The target is an archaeal HAD family phosphatase.

Target sequence: MPVKAVIFDLDDTLVENRESFSSMRERYERRLREEGYPPPGEGPGLLEGVEELCRRIGDSRPMKLLEELEMERAETSSPGEGAEELLRWLKERGIKVGVVTRNSRRAALRALGPMADLVDVLLTRDDTEVVKPHPGQILRALEILGVRGEECVVVGDYVYDVEAARGAGCTAVCLGGRAKGDFNIERLEELKNLLQKI

Starting nanobody, numbered sequentially along the chain: QVQLVETGGGLVQAGGSLRLSCAASGNTSGLSIMGWYRQAPGKQRELVAAITTNGNTDYADSVQGRFTISRDNAKNAVYLQMNSLTPEDTAVYFCNAILAGIGRGGREEQYWGQGTQVTVSS

Predicted complex (target, then binder):
């Protein structure tokens, strides 16, 4: 079955962030307290806790603050090694390119920078009702791209990416060792050889 | 191709209310952020309110507390409830939608309605 699409995670997959997620989270929580807000609620991740907080207090400021911190983090990000070359390689072969992220749309576009020219679909938390690890963002991307899950490879670095990929019927490729995919690779350029084998 | 059709504009006295509606049709599979902009004569088009697919809202300072944006994802519709209207709210109001697809050269696809006139008399 030829691969017709590759869907990428953004952070620590297509882009490298100078600031870790835990550092951004600490800055976010500090600024939230400084503005007089309660802490985010409990949840599987920061985003869900912030959504719960906004609902509980009837105020969207905590979500807007999160977007501001994501923008600040995106301002210092850079393309992942080999990312732009890989995206060009895919486009030259008619393979559709998607990006799926838990980030806001503004921050995602900022982080992608010129690489956005190589992306066919971008689905962020602003674009969908659900985010990873729920498969809904990937399912929506497949619909927009006009491909089936078995024709798609999803590449990310975290357990959320693997769970979402499998829930959408896609092959999960994990970059690095933070999770176990159907395949694991150490560098993005390894995807070229992998796509030829599967 | 997405088409946006606004309804609900008209003439209203200061202090009154209007509700604008906008429905999207056509190829709506990538429909994402929707919102309202307005343009008064001789002024730049400005954001009034926006709402994400998951319900997060943003409002211009000048309308905060008076206007409420909402959406119905199943109907591909967005609404603007405008209360406590003043003559300064007089403008053509445009529905806006962003599609999630980044096609042709990485540019966001945006669509605009034809606009609906809101006139607030003193």

Every structure and change in binding described here is computed, and none is measured.

## Variant 1: N56→Y

After N56→Y, the binder is predicted to hold the target more tightly than the starting design does. In CDR2, N56 only grazes the target's M63, whereas tyrosine rests against both C54 and M63, and the neighboring T57 gains a hydrogen bond to the target's S60. A broad ring probably suits these sulfur-containing helix residues better than a short polar amide. This variant becomes the working design.

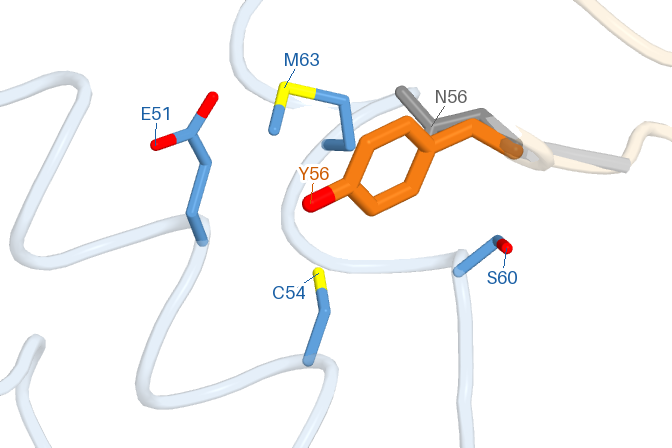
N56→Y beside the target's E51, C54, S60 and M63, with the old side chain gray, the new one orange and target residues blue. The close-ups each come from a single predicted structure, whose polar contacts are dashed; the text follows the consensus of the predictions, so the two can differ.

## Variant 2: T53→R/A100→F

In the T53→R/A100→F variant, predicted binding is far weaker than in the working design. In CDR2, arginine keeps the backbone hydrogen bond to the target's D126, but loses threonine's additional bonds to that loop and brings positive charge near the target's R140. In CDR3, phenylalanine presses on the target's R105 and D127, which alanine only brushes. Either charge repulsion or bulk could be costly, and the pair is discarded.

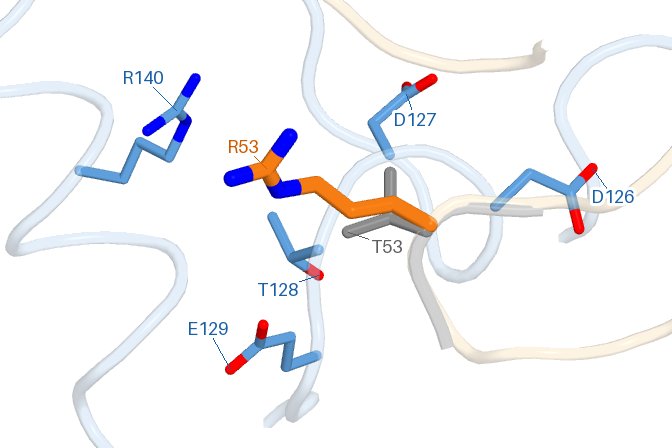
T53→R with the target's D126 to E129 and R140.

## Variant 3: L31→F/Y56→F

L31→F/Y56→F is expected to make the binder less potent than the working design. F56 still covers the target's C54 and M63 and also meets E51 and S60. In CDR1, however, F31 lacks the backbone hydrogen bond that L31 makes to the target's R140. That loss is a plausible cause, although removal of the tyrosine hydroxyl may also matter. Neither substitution is kept.

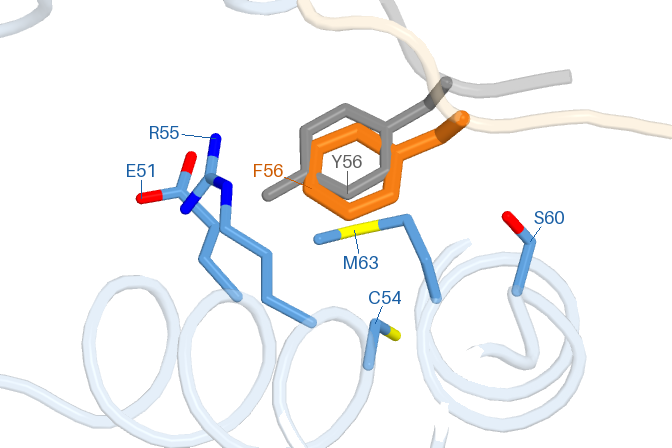
Y56→F among the target's E51, C54, R55, S60 and M63.

## Variant 4: S29→Q/Y56→Q

The predicted outcome of S29→Q/Y56→Q is a less stable complex. Q29 in CDR1 preserves the backbone bond to the target's R140 and adds contact with E143. Q56 reaches the target's M63 but not C54, and the binder's T57 loses its hydrogen bonds to S60. A flexible amide may support this part of CDR2 less well than a ring. The working design stays as it is.

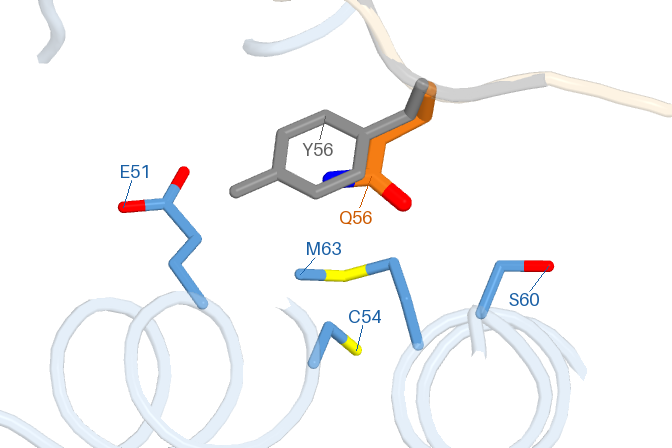
Y56→Q near the target's E51, C54, S60 and M63.

## Variant 5: L31→F/D58→G

After L31→F/D58→G, the binder is expected to grip far more loosely than the working design. No reliable pose emerges, so only the old contacts can guide us. L31 bonds through its backbone to the target's R140, and D58 in CDR2 forms a salt bridge with the target's K64. Glycine cannot supply that charge and makes the backbone more flexible, which may compound any cost of F31. Both substitutions are dropped.

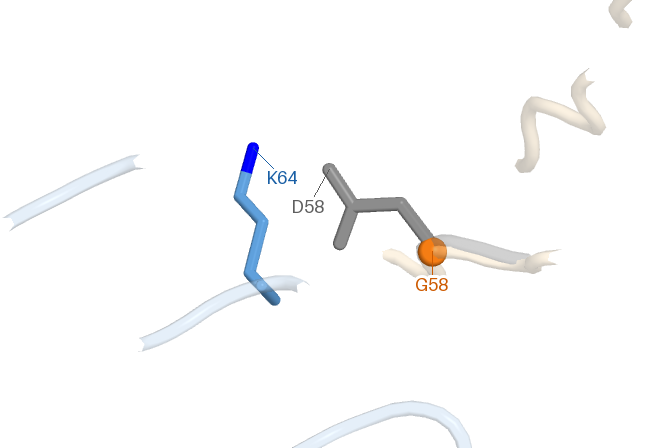
D58→G beside the target's K64, with the variant laid onto the earlier design's pose.

## Variant 6: Y56→W/G106→R

With Y56→W/G106→R, computed binding is much weaker than in the working design, and the binder cannot be placed with confidence. Tryptophan enlarges the ring that lies on the target's C54 and M63. Arginine replaces a CDR3 glycine that skims the target's A116 and D117. Crowding at either site is conceivable, and neither change is retained.

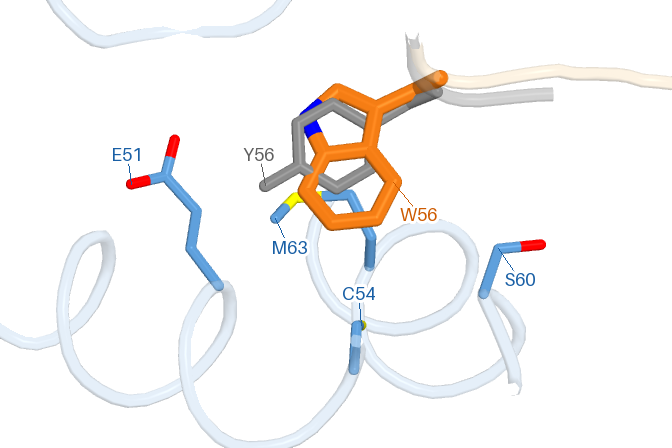
Y56→W with the target's E51, C54, S60 and M63.

## Variant 7: L99→I

L99→I is predicted to leave the binder about as potent as the working design. This CDR3 leucine has only marginal contact with the target's R105. Isoleucine makes no lasting contact, while the adjacent I98 settles against R105. The side chain at 99 seems to contribute little directly, and leucine stays.

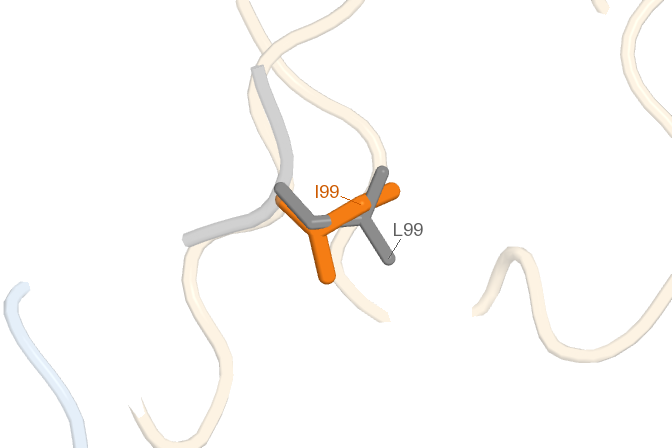
L99→I, with no target residue close enough to be drawn.

## Variant 8: L31→G/Y56→I

L31→G/Y56→I greatly destabilizes the modelled complex and leaves the pose uncertain. Glycine may loosen the CDR1 backbone that bonds to the target's R140. Isoleucine, branched close to the backbone, may fail to span the target's C54 and M63 as tyrosine does. The two effects cannot be separated, and the variant is set aside.

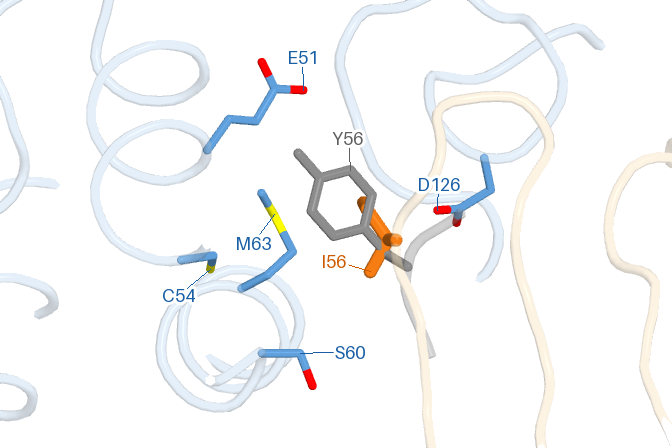
Y56→I near the target's E51, C54, S60, M63 and D126.

## Variant 9: I98→L/G105→W

After I98→L/G105→W, the binder's predicted hold is looser than the working design's. Both positions lie in CDR3. L98 gives up isoleucine's slight contact with the target's R105, and the binder's I33 also leaves that arginine, though G101 gains a backbone bond to it. The binder's W105 only grazes the target's D117, so its large ring apparently finds little to bury against. The pair is not adopted.

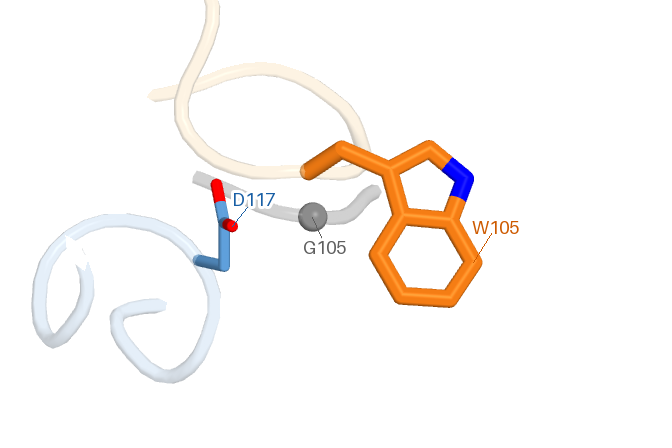
G105→W beside the target's D117.

## Variant 10: Y56→K/G106→W

In the Y56→K/G106→W variant, binding is computed to be far weaker than in the working design, with no dependable pose. Lysine puts a flexible, charged chain where the ring meets the target's C54 and M63. Tryptophan adds great bulk near the target's A116 and D117. As in variant 6, both sites change together, so neither takes the blame alone. The working design is unchanged.

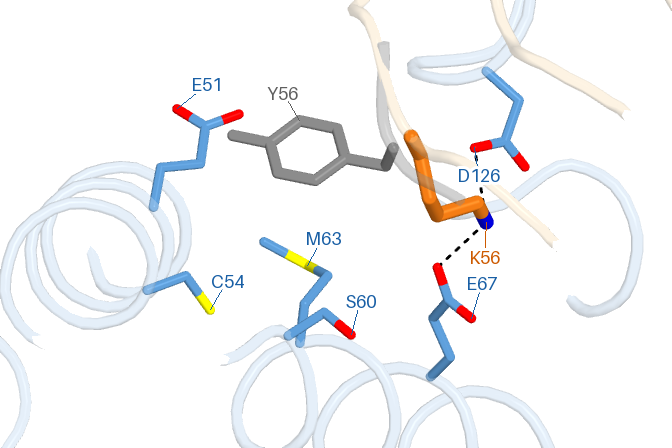
Y56→K with the target's E51, C54, S60, M63, E67 and D126.

## Variant 11: T53→R/G106→A

T53→R/G106→A is expected to make the binder more potent than the working design. R53 behaves as in variant 2, keeping its backbone bond to the target's D126 while lying near R140. Where glycine hardly engages, A106 nestles against the target's A116, V119 and L122 and forms backbone hydrogen bonds with R105, A116 and V119. The binder's R107 also gains a salt bridge to the target's D117.

A methyl group may steady CDR3 while fitting this nonpolar patch, although alanine is not tested alone. R53 is evidently tolerable here, which casts suspicion on F100 in variant 2. Both substitutions enter the working design.

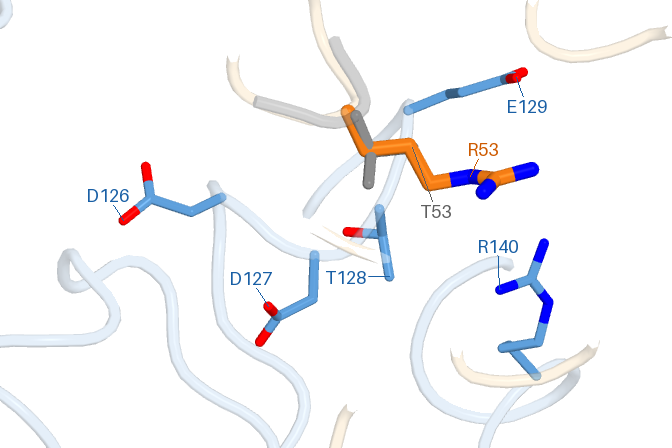
T53→R beside the target's D126 to E129 and R140.

## Variant 12: Y56→L

The computed outcome of Y56→L is a less stable complex. Tyrosine now touches the target's C54, S60 and M63, but leucine retains only M63, and the binder's T57 loses its hydrogen bonds to S60. This single substitution suggests that hydrophobicity is not enough, and that the reach and flat shape of tyrosine matter. Y56 remains.

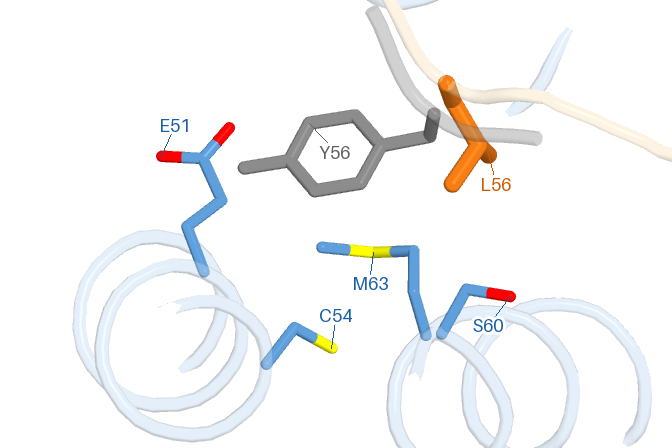
Y56→L among the target's E51, C54, S60 and M63.

## Variant 13: N54→V/A106→V

After N54→V/A106→V, the binder is predicted to hold on more loosely than the working design. V54 puts a nonpolar CDR2 side chain against the target's charged E129, where asparagine sits lightly. V106 adds contact with the target's V121 but loses the backbone bonds to A116 and V119. Its branching may hinder close backbone approach, so the extra packing need not pay. Neither valine is kept.

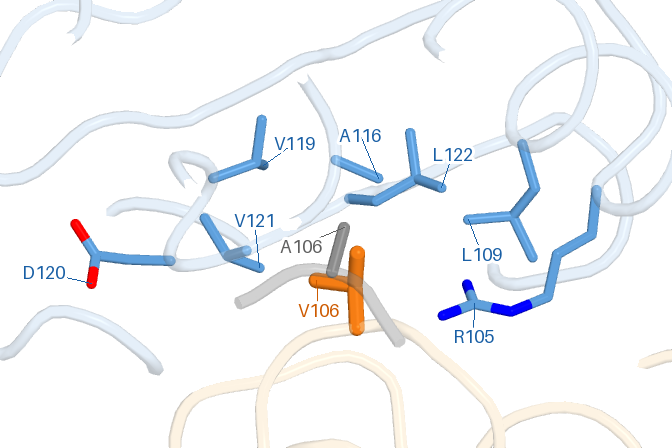
A106→V with the target's R105, L109, A116 and V119 to L122.

## Variant 14: G101→E/I102→L

In the G101→E/I102→L variant, predicted binding is stronger than in the working design. In CDR3, E101 leans on the target's I144, while glycine makes only glancing contacts. I102 has no persistent partner in the working design, but L102 fits against the target's L109, V119 and L122 and bonds backbone to backbone with D120.

The binder's A100 and L99 gain backbone bonds to the target's L122 and R105, respectively, while A106 releases V119 and L122. Leucine seems to take over the hydrophobic patch as CDR3 aligns with the target's strand. The credit belongs to the pair, and both are carried forward.

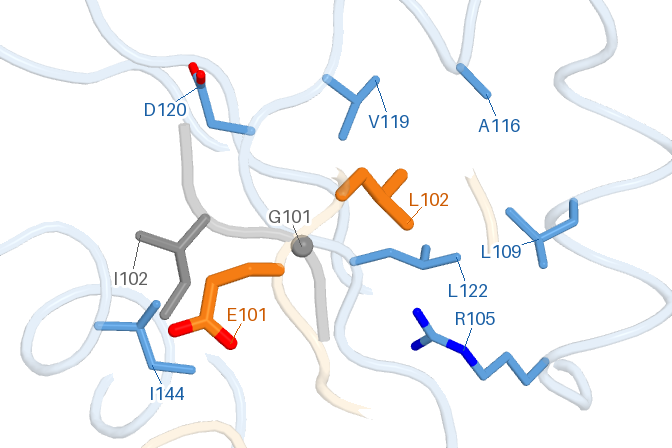
G101→E/I102→L with the target's L109, V119, D120, L122 and I144, the old binder laid onto the new pose.

## Variant 15: D58→T/A100→I

D58→T/A100→I is expected to leave the binder far less potent than the working design, and no trustworthy pose is found. Threonine cannot reproduce the salt bridge to the target's K64. Isoleucine may crowd the site where A100 bonds to the target's L122 backbone and touches L123. Both readings agree with variants 5 and 2, but neither is isolated. The pair is discarded.

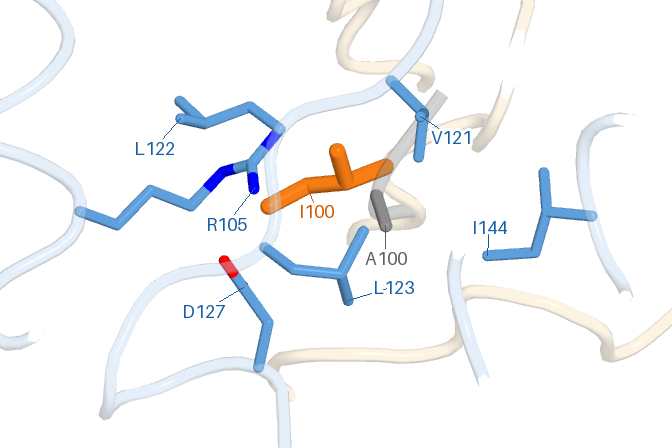
A100→I near the target's R105, V121 to L123, D127 and I144, with the variant laid onto the earlier design's pose.

## Variant 16: S29→L/G30→N

S29→L/G30→N destabilizes the modelled complex. In CDR1, L29 keeps serine's backbone bond to the target's R140 and its contact with E143, and adds packing against R140 and I144. N30 also meets I144, which glycine only skims. These contacts do not explain the loss, and the working design keeps S29 and G30.

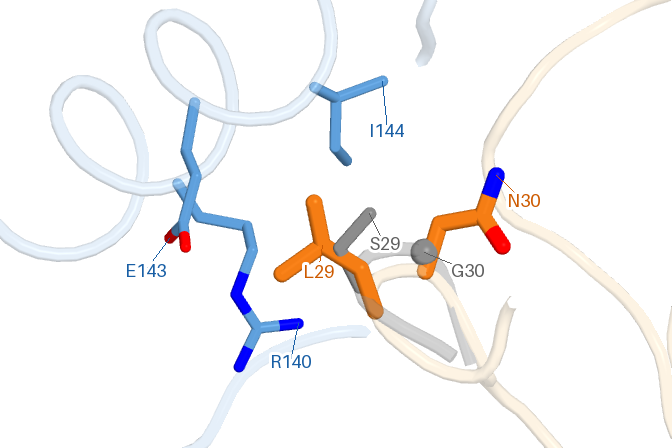
S29→L/G30→N beside the target's R140, E143 and I144.

## Variant 17: R53→Y/G105→D

After R53→Y/G105→D, the binder's computed grip is far looser than the working design's. Y53 keeps the backbone bond to the target's D126, removes the like-charge pairing with R140 and reaches E129, but the framework residue N73 loses its hydrogen bond to E129. The binder's D105 brings negative charge close to the target's D117. That repulsion and the lost bond may both contribute, and neither substitution is retained.

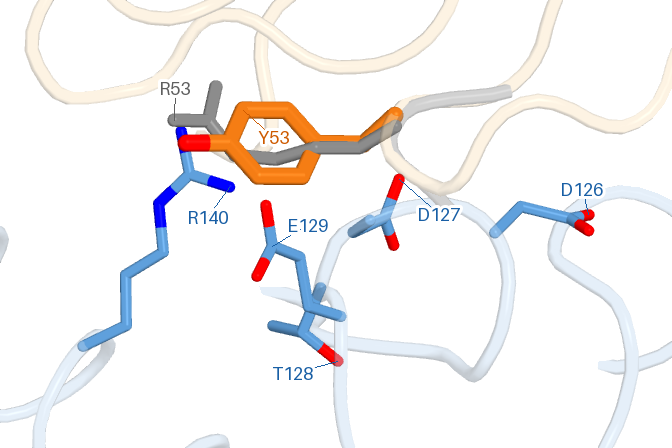
R53→Y with the target's D126 to E129 and R140.

## Variant 18: G30→W/S32→Y

With G30→W/S32→Y, predicted binding is much weaker than in the working design, and the pose shifts. W30 only brushes the target's D127. Y32 lies against the target's R105 and D126 but loses serine's hydrogen bond to D127. The binder's S29 no longer bonds to R140, and I33 leaves R105 and D126. Two large rings probably displace CDR1, at a cost that new CDR3 contacts do not repay. The pair is dropped.

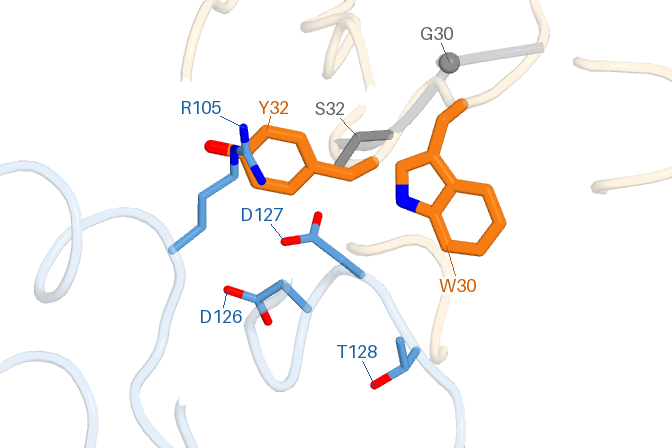
G30→W/S32→Y with the target's R105 and D126 to T128, the old binder laid onto the new pose.

## What the target wants

The best design is variant 14, which carries T53→R/N56→Y/G101→E/I102→L/G106→A. It has a confidently modelled interface and is predicted to bind far more strongly than the starting nanobody.

Final sequence: QVQLVETGGGLVQAGGSLRLSCAASGNTSGLSIMGWYRQAPGKQRELVAAITRNGYTDYADSVQGRFTISRDNAKNAVYLQMNSLTPEDTAVYFCNAILAELGRGAREEQYWGQGTQVTVSS

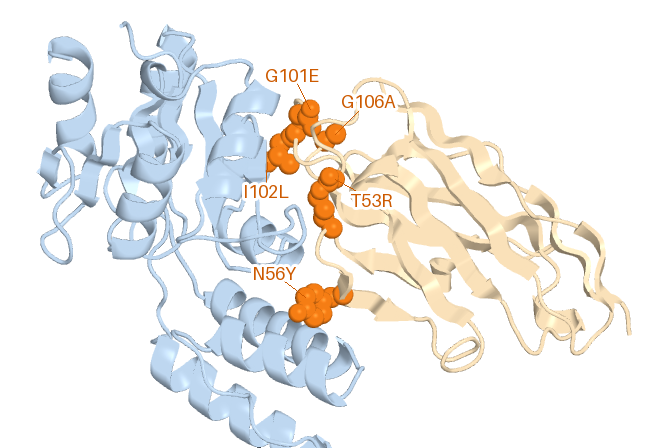
The final complex, with the target pale blue, the binder pale orange and the side chains that differ from the start as orange spheres.

In CDR2, the predictions favor tyrosine at 56, spread over the target's C54, S60 and M63. This is the best-isolated preference, since tyrosine outperforms both asparagine and leucine in single substitutions. They also favor keeping D58 opposite the target's K64. Position 53 holds the target's D126 through its backbone and can accommodate arginine.

In CDR3, they favor backbone pairing with the target's D120 and L122, a small residue at 100, and leucine at 102 against the target's L109, V119 and L122. That leucine comes with E101, and alanine is the preferred residue at 106, near where R107 pairs with the target's D117. In CDR1, they favor the small S29, G30 and S32, preserving hydrogen bonds to the target's R140 and D127.

The changes to avoid, inferred mostly from paired substitutions, are added bulk at binder positions 30, 32, 100 and 106, replacement of L31, Y56 or D58, and negative charge near the target's D117. Extra contact alone does not ensure better predicted binding, especially when it displaces existing hydrogen bonds.